Engineer: The target is an archaeal HTH marR-type domain-containing protein: MKKRESLVLDEKDDKAVQIFTDLGMPKNMAKTLLYLSQVPECKSVDIEQCANMRQPEVSNTINELRRRGWVKKRDLKKKSKGRPIHIYKPTTNLSEIIKTFEQEKLKEIECVKNDISELKNIIASR

The starting nanobody, numbered sequentially along its chain, is: QVQLVESGGGLVQPGGRLRLSCAASGFTFSDYEMQWYRQSPGTERELVAAIFPINGNTDYGDSVKGRFTISRDNAKTTVYLEMNSLKPEDTATYYCSADYLDEKYWGRGTQVTVSS

Predicted complex (target, then binder):
């Protein structure tokens, strides 16, 4: 694992993002996952800066990652009045997320195989 | 309007078990993370357990791992907390919570007391 001197995605991360995107993952989701896998926790502004995303894009991406169960939102303790500070953390490591994504893709492949088989049966019955 | 109603709290001896329930309404339950928090007098609320909507992944506070189990029933819009091997340290008010439309909602809480 690369030790970070900065919180910016590197060339290996860019390649991983491209592979995720080719496999159907939205680019912002892939960038956010790659960033989160390299830090213990972050705020939304950290994602905005390090993944080069605008706040509406960060919010939408985080909400989807939370729905998938890959990212959790927690509040830091407040010592005084003021807005709670939201912290985002991965719920599991990236290898487990890749395993889940692989399983989703294998199910899609099985569906495609079944559709093709049905089409062949229809054509053969002519 | 969002409503969260906890039940199942009570007095139990050390080593005992309880099952908490939280009936939810007023939002699309199946799309949102559900959590249990607890608070003892003089302390801040702490996360006990969370369960995620799509993959069903769970997250537990360190002091309850292996003893507590969170689960959900989307058809009944209910989240549960199975508490086993209860300790006096588990004595607290337990709160159900949900994040809906970027707002955190809380139930009124149910008391759990573990005492010999």
């Amino acid at each position: 694992m690369k030790k970070r001197e900065s919180l910016v995605l590197d060339e290996k991360d860019d390649k991983a993002v491209q592979i995720f995107t080719d496999l159907g993952m939205p680019k912002n989701m892939a960038k956010t996952l790659l960033y989160l896998s390299q830090v213990p926790e972050c705020k939304s502004v950290d994602i905005e800066q390090c993944a080069n995303m605008r706040q509406p894009e960060v919010s939408n991406t985080i909400n989807e990652l939370r729905r998938r169960g890959w990212v959790k939102k927690r509040d830091l303790k407040k010592k005084s009045k003021g807005r709670p500070i939201h912290i985002y953390k991965p719920t599991t490591n990236l290898s487990e997320i890749i395993k889940t994504f692989e399983q989703e893709k294998l199910k899609e492949i099985e569906c495609v195989k079944n559709d093709i088989s049905e089409l062949k049966n229809i054509i053969a019955s002519r | 309007q969002v409503q969260l109603v906890e039940s199942g709290g009570g007095l139990v001896q050390p080593g005992g078990r309880l099952r908490l329930s939280c009936a939810a309404s007023g939002f699309t339950f199946s799309d949102y993370e559900m959590q249990w928090y607890r608070q003892s007098p003089g302390t801040e609320r702490e996360l006990v357990a969370a369960i995620f909507p799509i993959n069903g992944n769970t997250d537990y506070g360190d002091s309850v791992k292996g003893r507590f189990t969170i689960s959900r029933d989307n058809a009944k819009t209910t989240v549960y907390l199975e508490m086993n091997s209860l300790k006096p340290e588990d004595t607290a008010t337990y709160y159900c919570s949900a994040d809906y439309l970027d707002e955190k909602y809380w139930g009124r809480g149910t008391q759990v007391t573990v005492s010999s």

Analyst: Every structure and binding effect here comes from a model's assessment of a predicted interface, not from measurement.

Engineer: The starting binder has no reliable pose, so the contacts of its CDR3 residue Glu103 are unknown. Does E103D reduce its hold on the target?

Analyst: No, the predicted hold becomes firmer, and this variant becomes the template for further edits. Asp103 makes no consistent contact with the target, so its contacts don't explain the gain.

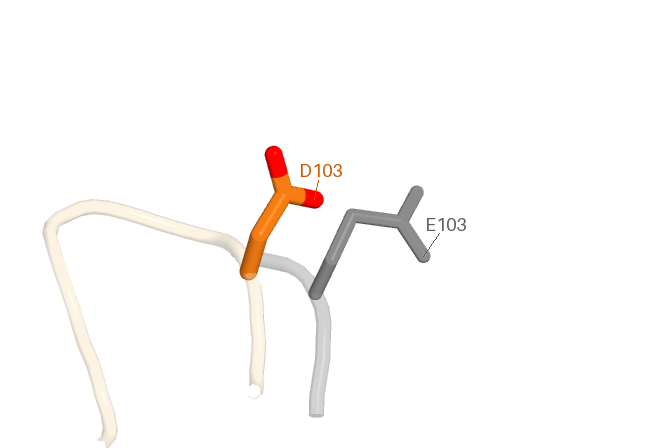
E103D, with the old side chain gray and the new one orange; target residues, blue in close-ups, are too distant to appear. Only one of the repeated predictions is pictured each time, with dashes for its possible hydrogen bonds; some don't hold up in repeat predictions, and the text doesn't count them.

Engineer: In CDR1, Asp31 rests against target Arg67 and forms a salt bridge with it. Asn55 in CDR2 hydrogen-bonds to the target's Gly69 backbone, and Asp99 in CDR3 pairs with target Arg66. Would D31T, N55D and D99G together be an upgrade?

Analyst: No, a large predicted downgrade, so the template stays. No dependable pose remains. Removing two acidic partners of arginines may be responsible, but the three edits can't be separated.

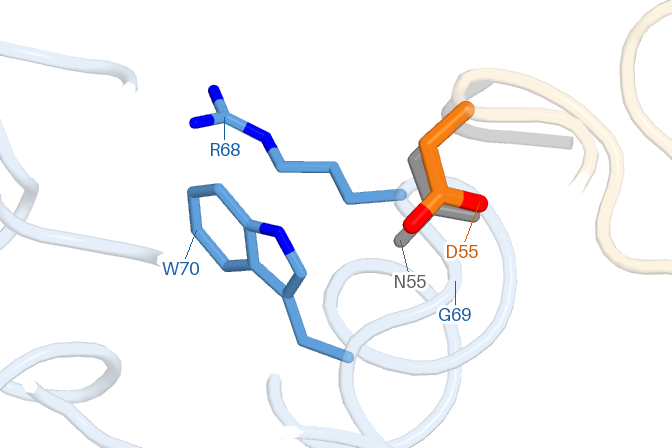
N55D overlaid on the earlier pose, near target Arg68, Gly69 and Trp70.

Engineer: Would N55T, replacing that same hydrogen-bond partner of target Gly69, bind better or worse than the template?

Analyst: Far better in the prediction, and it becomes the template. Thr55 only grazes target Arg68, Gly69, Trp70 and Thr100, while binder Asp102 loses a hydrogen bond to target Asn63. These contacts don't account for the gain; perhaps the branched threonine steadies CDR2.

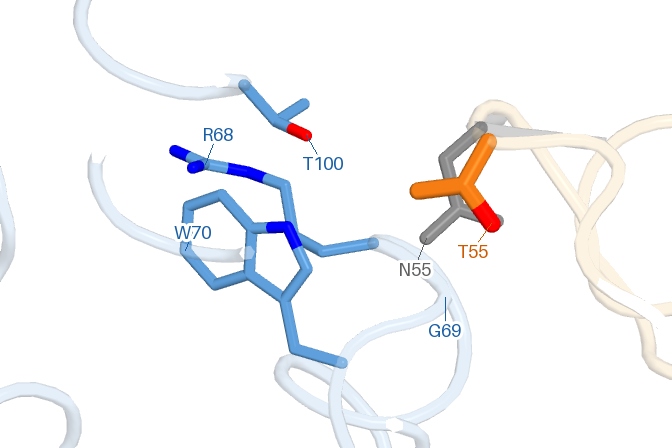
N55T beside target Arg68, Gly69, Trp70 and Thr100.

Engineer: Asn57 in CDR2 lightly brushes Thr91 and Thr92 in a target loop. Does N57I push affinity up or down?

Analyst: Predicted affinity goes sharply down, and the edit is dropped. The binder has no credible placement. In this version of CDR2, a branched hydrophobic side chain may be hard to accommodate.

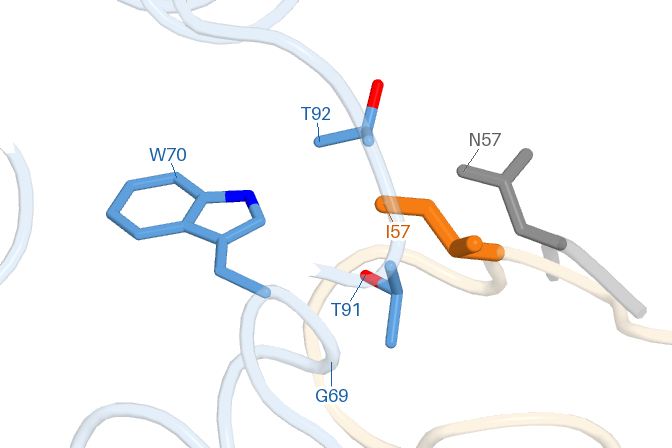
N57I with target Gly69, Trp70, Thr91 and Thr92.

Engineer: Pro53 in CDR2 sits against target Arg67 and Gly69, where a helix gives way to a loop. Could P53S cost some grip?

Analyst: Yes, the modelled grip loosens greatly, so proline stays. The pose becomes uncertain. Serine lacks the ring that probably both fits this surface and restrains the binder's backbone.

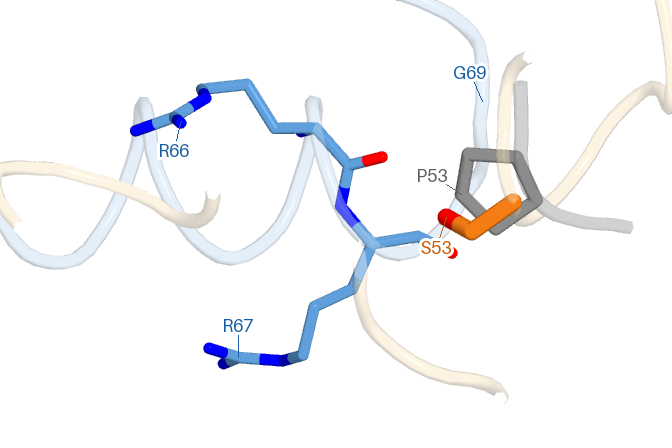
P53S overlaid on the earlier pose, near target Arg66, Arg67 and Gly69.

Engineer: Its neighbor Ile54 leans on target Arg68. Is I54Q harmful or helpful to the complex?

Analyst: Very harmful, by prediction, and it isn't kept. No clear binding arrangement emerges. A flexible, polar glutamine may sit poorly against the hydrocarbon stem of that arginine.

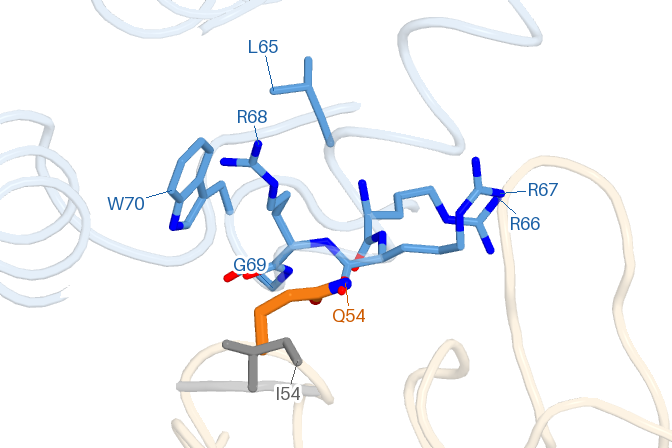
I54Q overlaid on the earlier pose, beside target Leu65 through Trp70.

Engineer: So binder Ile54 still meets target Arg68, and Asn57 skims target Thr91 and Thr92. Leu101 in CDR3 hydrogen-bonds through its backbone to target Arg66. Do I54G, N57I and L101M together reduce the hold?

Analyst: No, the computed hold becomes firmer, and all three enter the template. Gly54 just brushes target Arg67 and Arg68, Ile57 settles against the two threonines, and Met101 keeps the backbone bond while adding contact with target Asn63. Binder Pro53 and Thr55 gain hydrogen bonds to the target's Gly69 backbone, and Thr55 also nestles against that residue.

Since N57I alone was unfavorable, context matters. Glycine may let CDR2 settle in a way that accommodates Ile57, though no single edit can take the credit.

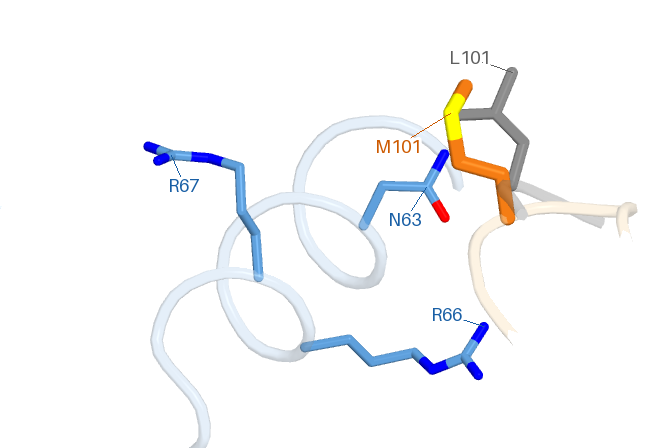
L101M with target Asn63, Arg66 and Arg67.

Engineer: Binder Asp31 now lies against target Arg67, with Gly54 and Met101 placed as you describe. Suppose someone swapped in D31E, G54I and M101L. Would that be an upgrade?

Analyst: No, a steep predicted downgrade, and none is kept. Glu31 finds no stable contact and Ile54 only grazes target Arg67, though Leu101 preserves methionine's contacts. Both hydrogen bonds to target Gly69 disappear, as does a salt bridge from binder Asp99 to target Lys73. Ile54 and Ile57 again coincide in a poor variant, suggesting a conflict, but the other edits may contribute.

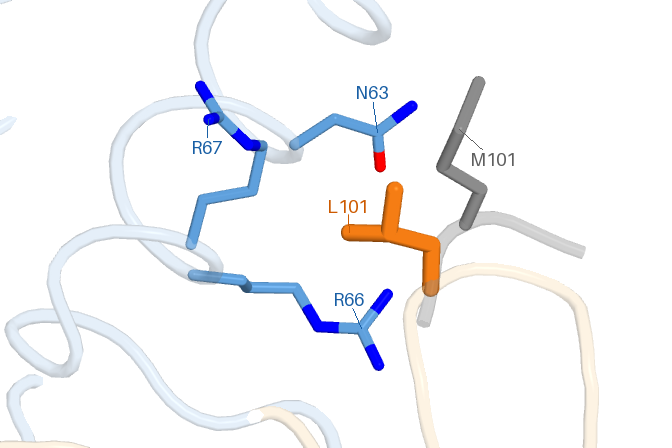
M101L with target Asn63, Arg66 and Arg67.

Engineer: Asp59 in CDR2 forms salt bridges with Lys72 and Arg74 on a target strand. Would the D59W variant bind better or worse?

Analyst: It is expected to bind far worse, so Asp59 stays. There is no convincing pose, probably because tryptophan puts neutral bulk where two positive side chains had an acidic partner.

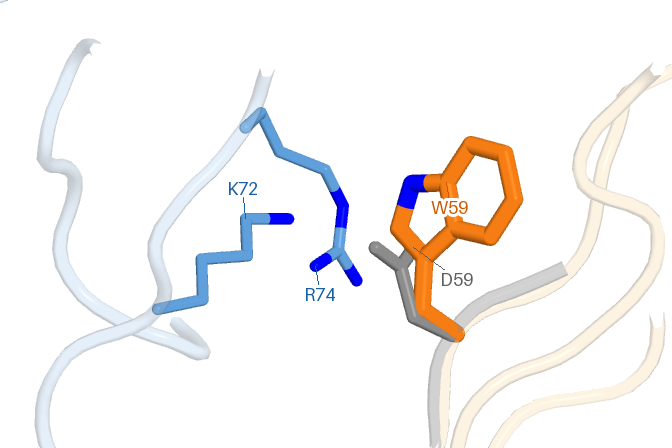
D59W overlaid on the earlier pose, near target Lys72 and Arg74.

Engineer: Tyr100 in CDR3 lies along the target helix at Asn63 and Arg67, hydrogen-bonding to the Asn63 backbone. Does Y100R push affinity up or down?

Analyst: Far down in the model, so tyrosine remains. The binder loses its defined position. Arginine gives up the aromatic ring and likely meets repulsion from the helix's own arginines.

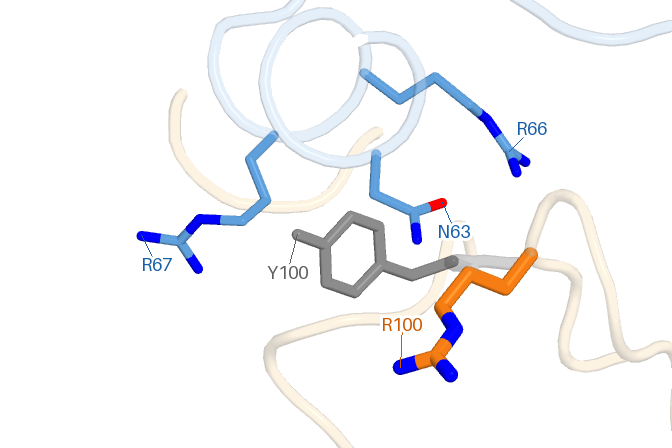
Y100R with target Asn63, Arg66 and Arg67.

Engineer: Binder Asp99 makes salt bridges to target Arg66 and Lys73. Could D99H cost some grip?

Analyst: Yes, the predicted grip loosens severely, and the template stands. No trustworthy pose appears. Mostly neutral histidine presumably can't replace the negative charge, which also fits the earlier variant containing D99G.

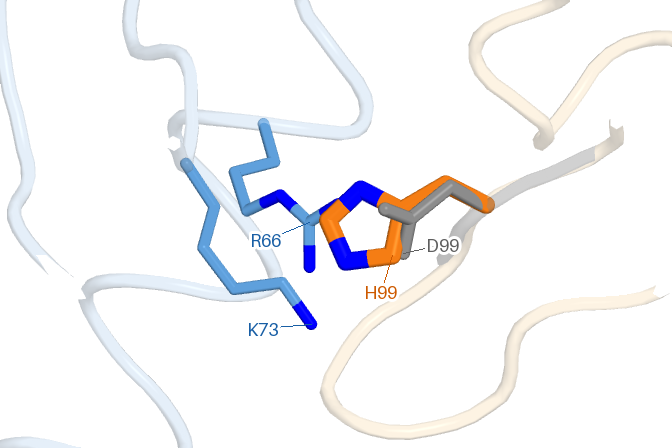
D99H overlaid on the earlier pose, near target Arg66 and Lys73.

Engineer: Binder Pro53 touches target Arg67 and Gly69 and now shares a backbone-to-backbone hydrogen bond with the latter. Is P53R harmful or helpful?

Analyst: Strongly harmful to the modelled complex, so it is set aside. The binder shifts, and Arg53 hydrogen-bonds to the backbones of target Arg66 and Arg67. Binder Glu33 switches its salt bridge from target Arg74 to Lys72, binder Phe52 meets target Gly69, and binder Asp59 pairs with target Lys89.

Meanwhile, binder Asp31 and Leu47 lose their packing against target Arg67 and Arg74, respectively. The new contacts apparently don't make up for the fit that proline supports.

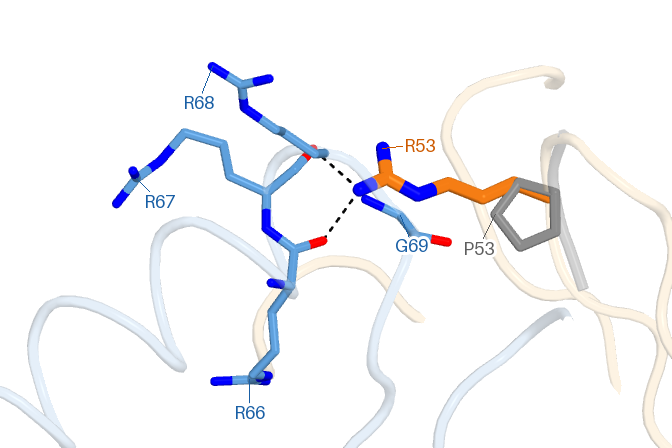
P53R, with the old binder overlaid on the new pose, beside target Arg66 through Gly69.

Engineer: Does P53E, replacing the same proline against target Arg67 and Gly69, reduce the hold?

Analyst: Yes, the predicted hold is greatly reduced, and proline stays. The pose is unresolved despite a charge that complements the nearby arginines. With serine, arginine and glutamate all unfavorable, shape seems to matter more than charge here.

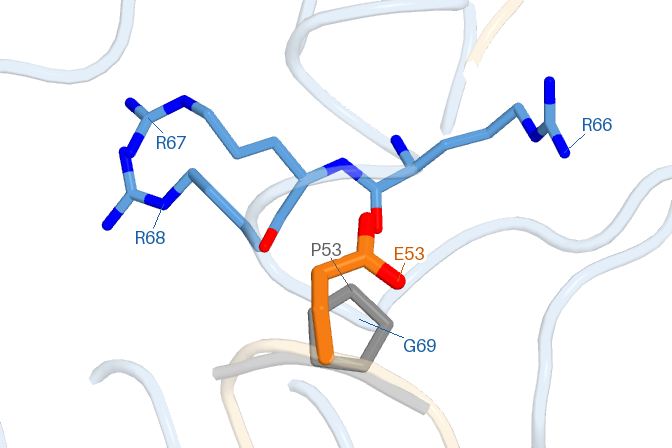
P53E overlaid on the earlier pose, beside target Arg66 through Gly69.

Engineer: Phe52 in CDR2 presses against target Lys72 and Thr91. Would swapping in F52D be an upgrade?

Analyst: No, a major computed downgrade, and it isn't adopted. The model can't place the binder reliably. Aspartate could in principle pair with the lysine, but losing the broad nonpolar ring probably costs more.

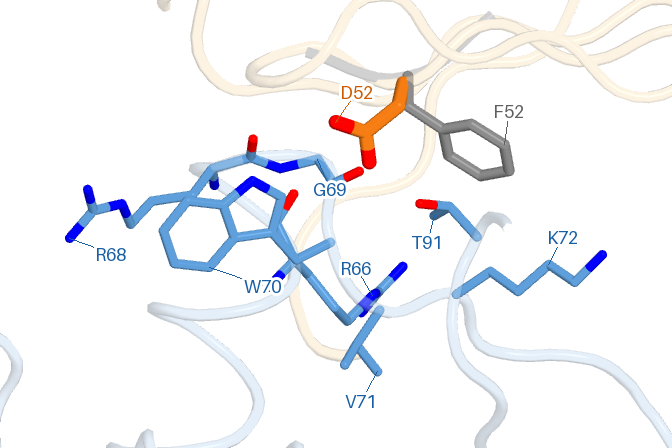
F52D overlaid on the earlier pose, with target residues including Gly69, Lys72 and Thr91.

Engineer: Binder Gly54 has only glancing contact with target Arg67 and Arg68. Would G54Q bind better or worse than the template?

Analyst: Much worse, as modelled, so glycine remains. No settled pose results. Glutamine fares poorly whether it replaces isoleucine or glycine, perhaps because its long polar side chain disturbs the loop's fit.

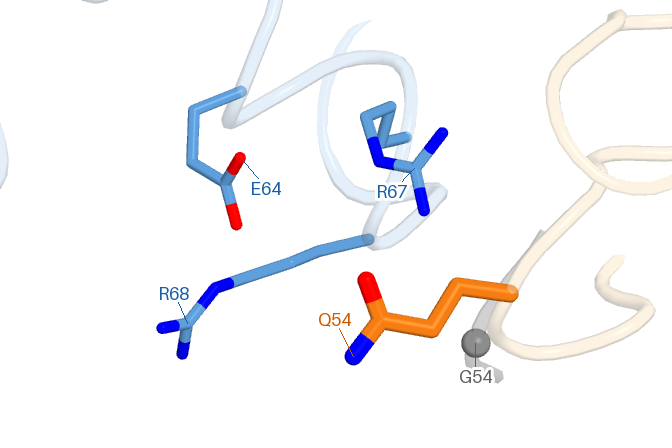
G54Q with target Glu64, Arg67 and Arg68.

Engineer: Back at binder Phe52, against target Lys72 and Thr91, does F52I push affinity up or down?

Analyst: Expected affinity goes well down, and phenylalanine stays. The placement is again uncertain. Hydrophobicity alone seems insufficient, so the flat ring's shape and reach probably matter.

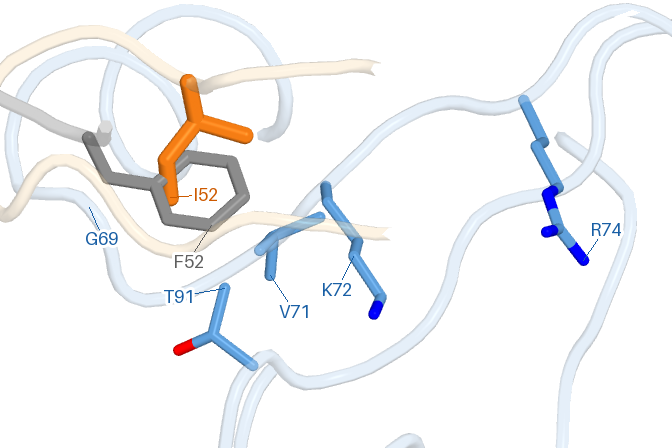
F52I with target Gly69, Val71, Lys72, Arg74 and Thr91.

Engineer: Binder Tyr100 still contacts target Asn63 and Arg67 and bonds to the Asn63 backbone. Could Y100H cost some grip?

Analyst: Yes, the computed grip loosens greatly, leaving the template unchanged. No well-defined pose survives. Histidine is aromatic but shorter, and may be unable to supply both the packing and the hydrogen bond.

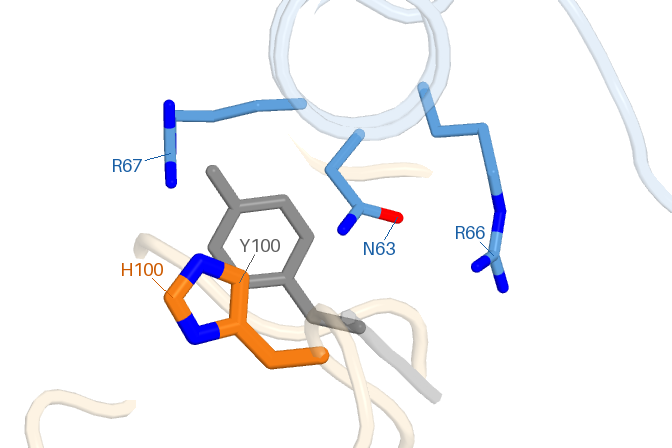
Y100H with target Asn63, Arg66 and Arg67.

Engineer: Which design comes out best overall?

Analyst: The template carrying I54G, N55T, N57I, L101M and E103D. It is predicted to bind far better than the start, with moderate confidence in its interface: QVQLVESGGGLVQPGGRLRLSCAASGFTFSDYEMQWYRQSPGTERELVAAIFPGTGITDYGDSVKGRFTISRDNAKTTVYLEMNSLKPEDTATYYCSADYMDDKYWGRGTQVTVSS

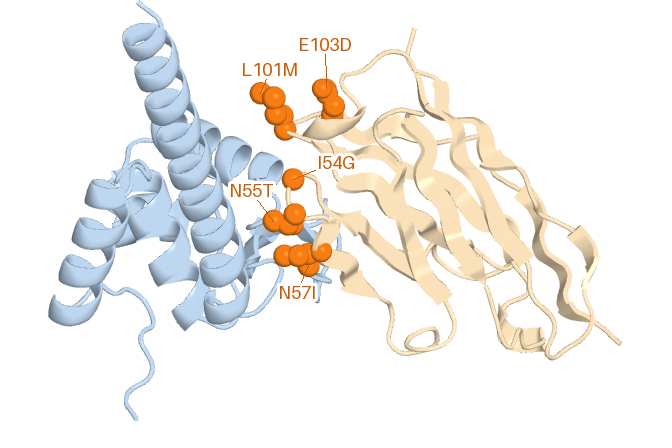
The final complex, with the target pale blue, the binder pale orange and side chains that differ from the start as orange spheres.

Engineer: What does this target want from a binder?

Analyst: The predictions favor acidic side chains facing its basic helix and strand. Binder Glu33 pairs with target Arg74, Asp59 with target Lys72 and Arg74, and Asp99 with target Arg66 and Lys73. They also favor large aromatic rings at binder Phe52 and Tyr100, with further packing from Asp31, Met101 and framework Leu47.

In CDR2, the preferred arrangement has rigid Pro53 and compact Thr55 hydrogen-bonding to the target's Gly69 backbone. Hydrophobic Ile57 covers target Thr91 and Thr92, but is favored only alongside binder Gly54 and Met101.

On the binder, the predictions argue against replacing Pro53, removing the charge at 59 or 99, trading away the large rings at 52 or 100, placing glutamine at 54, and probably combining Ile54 with Ile57.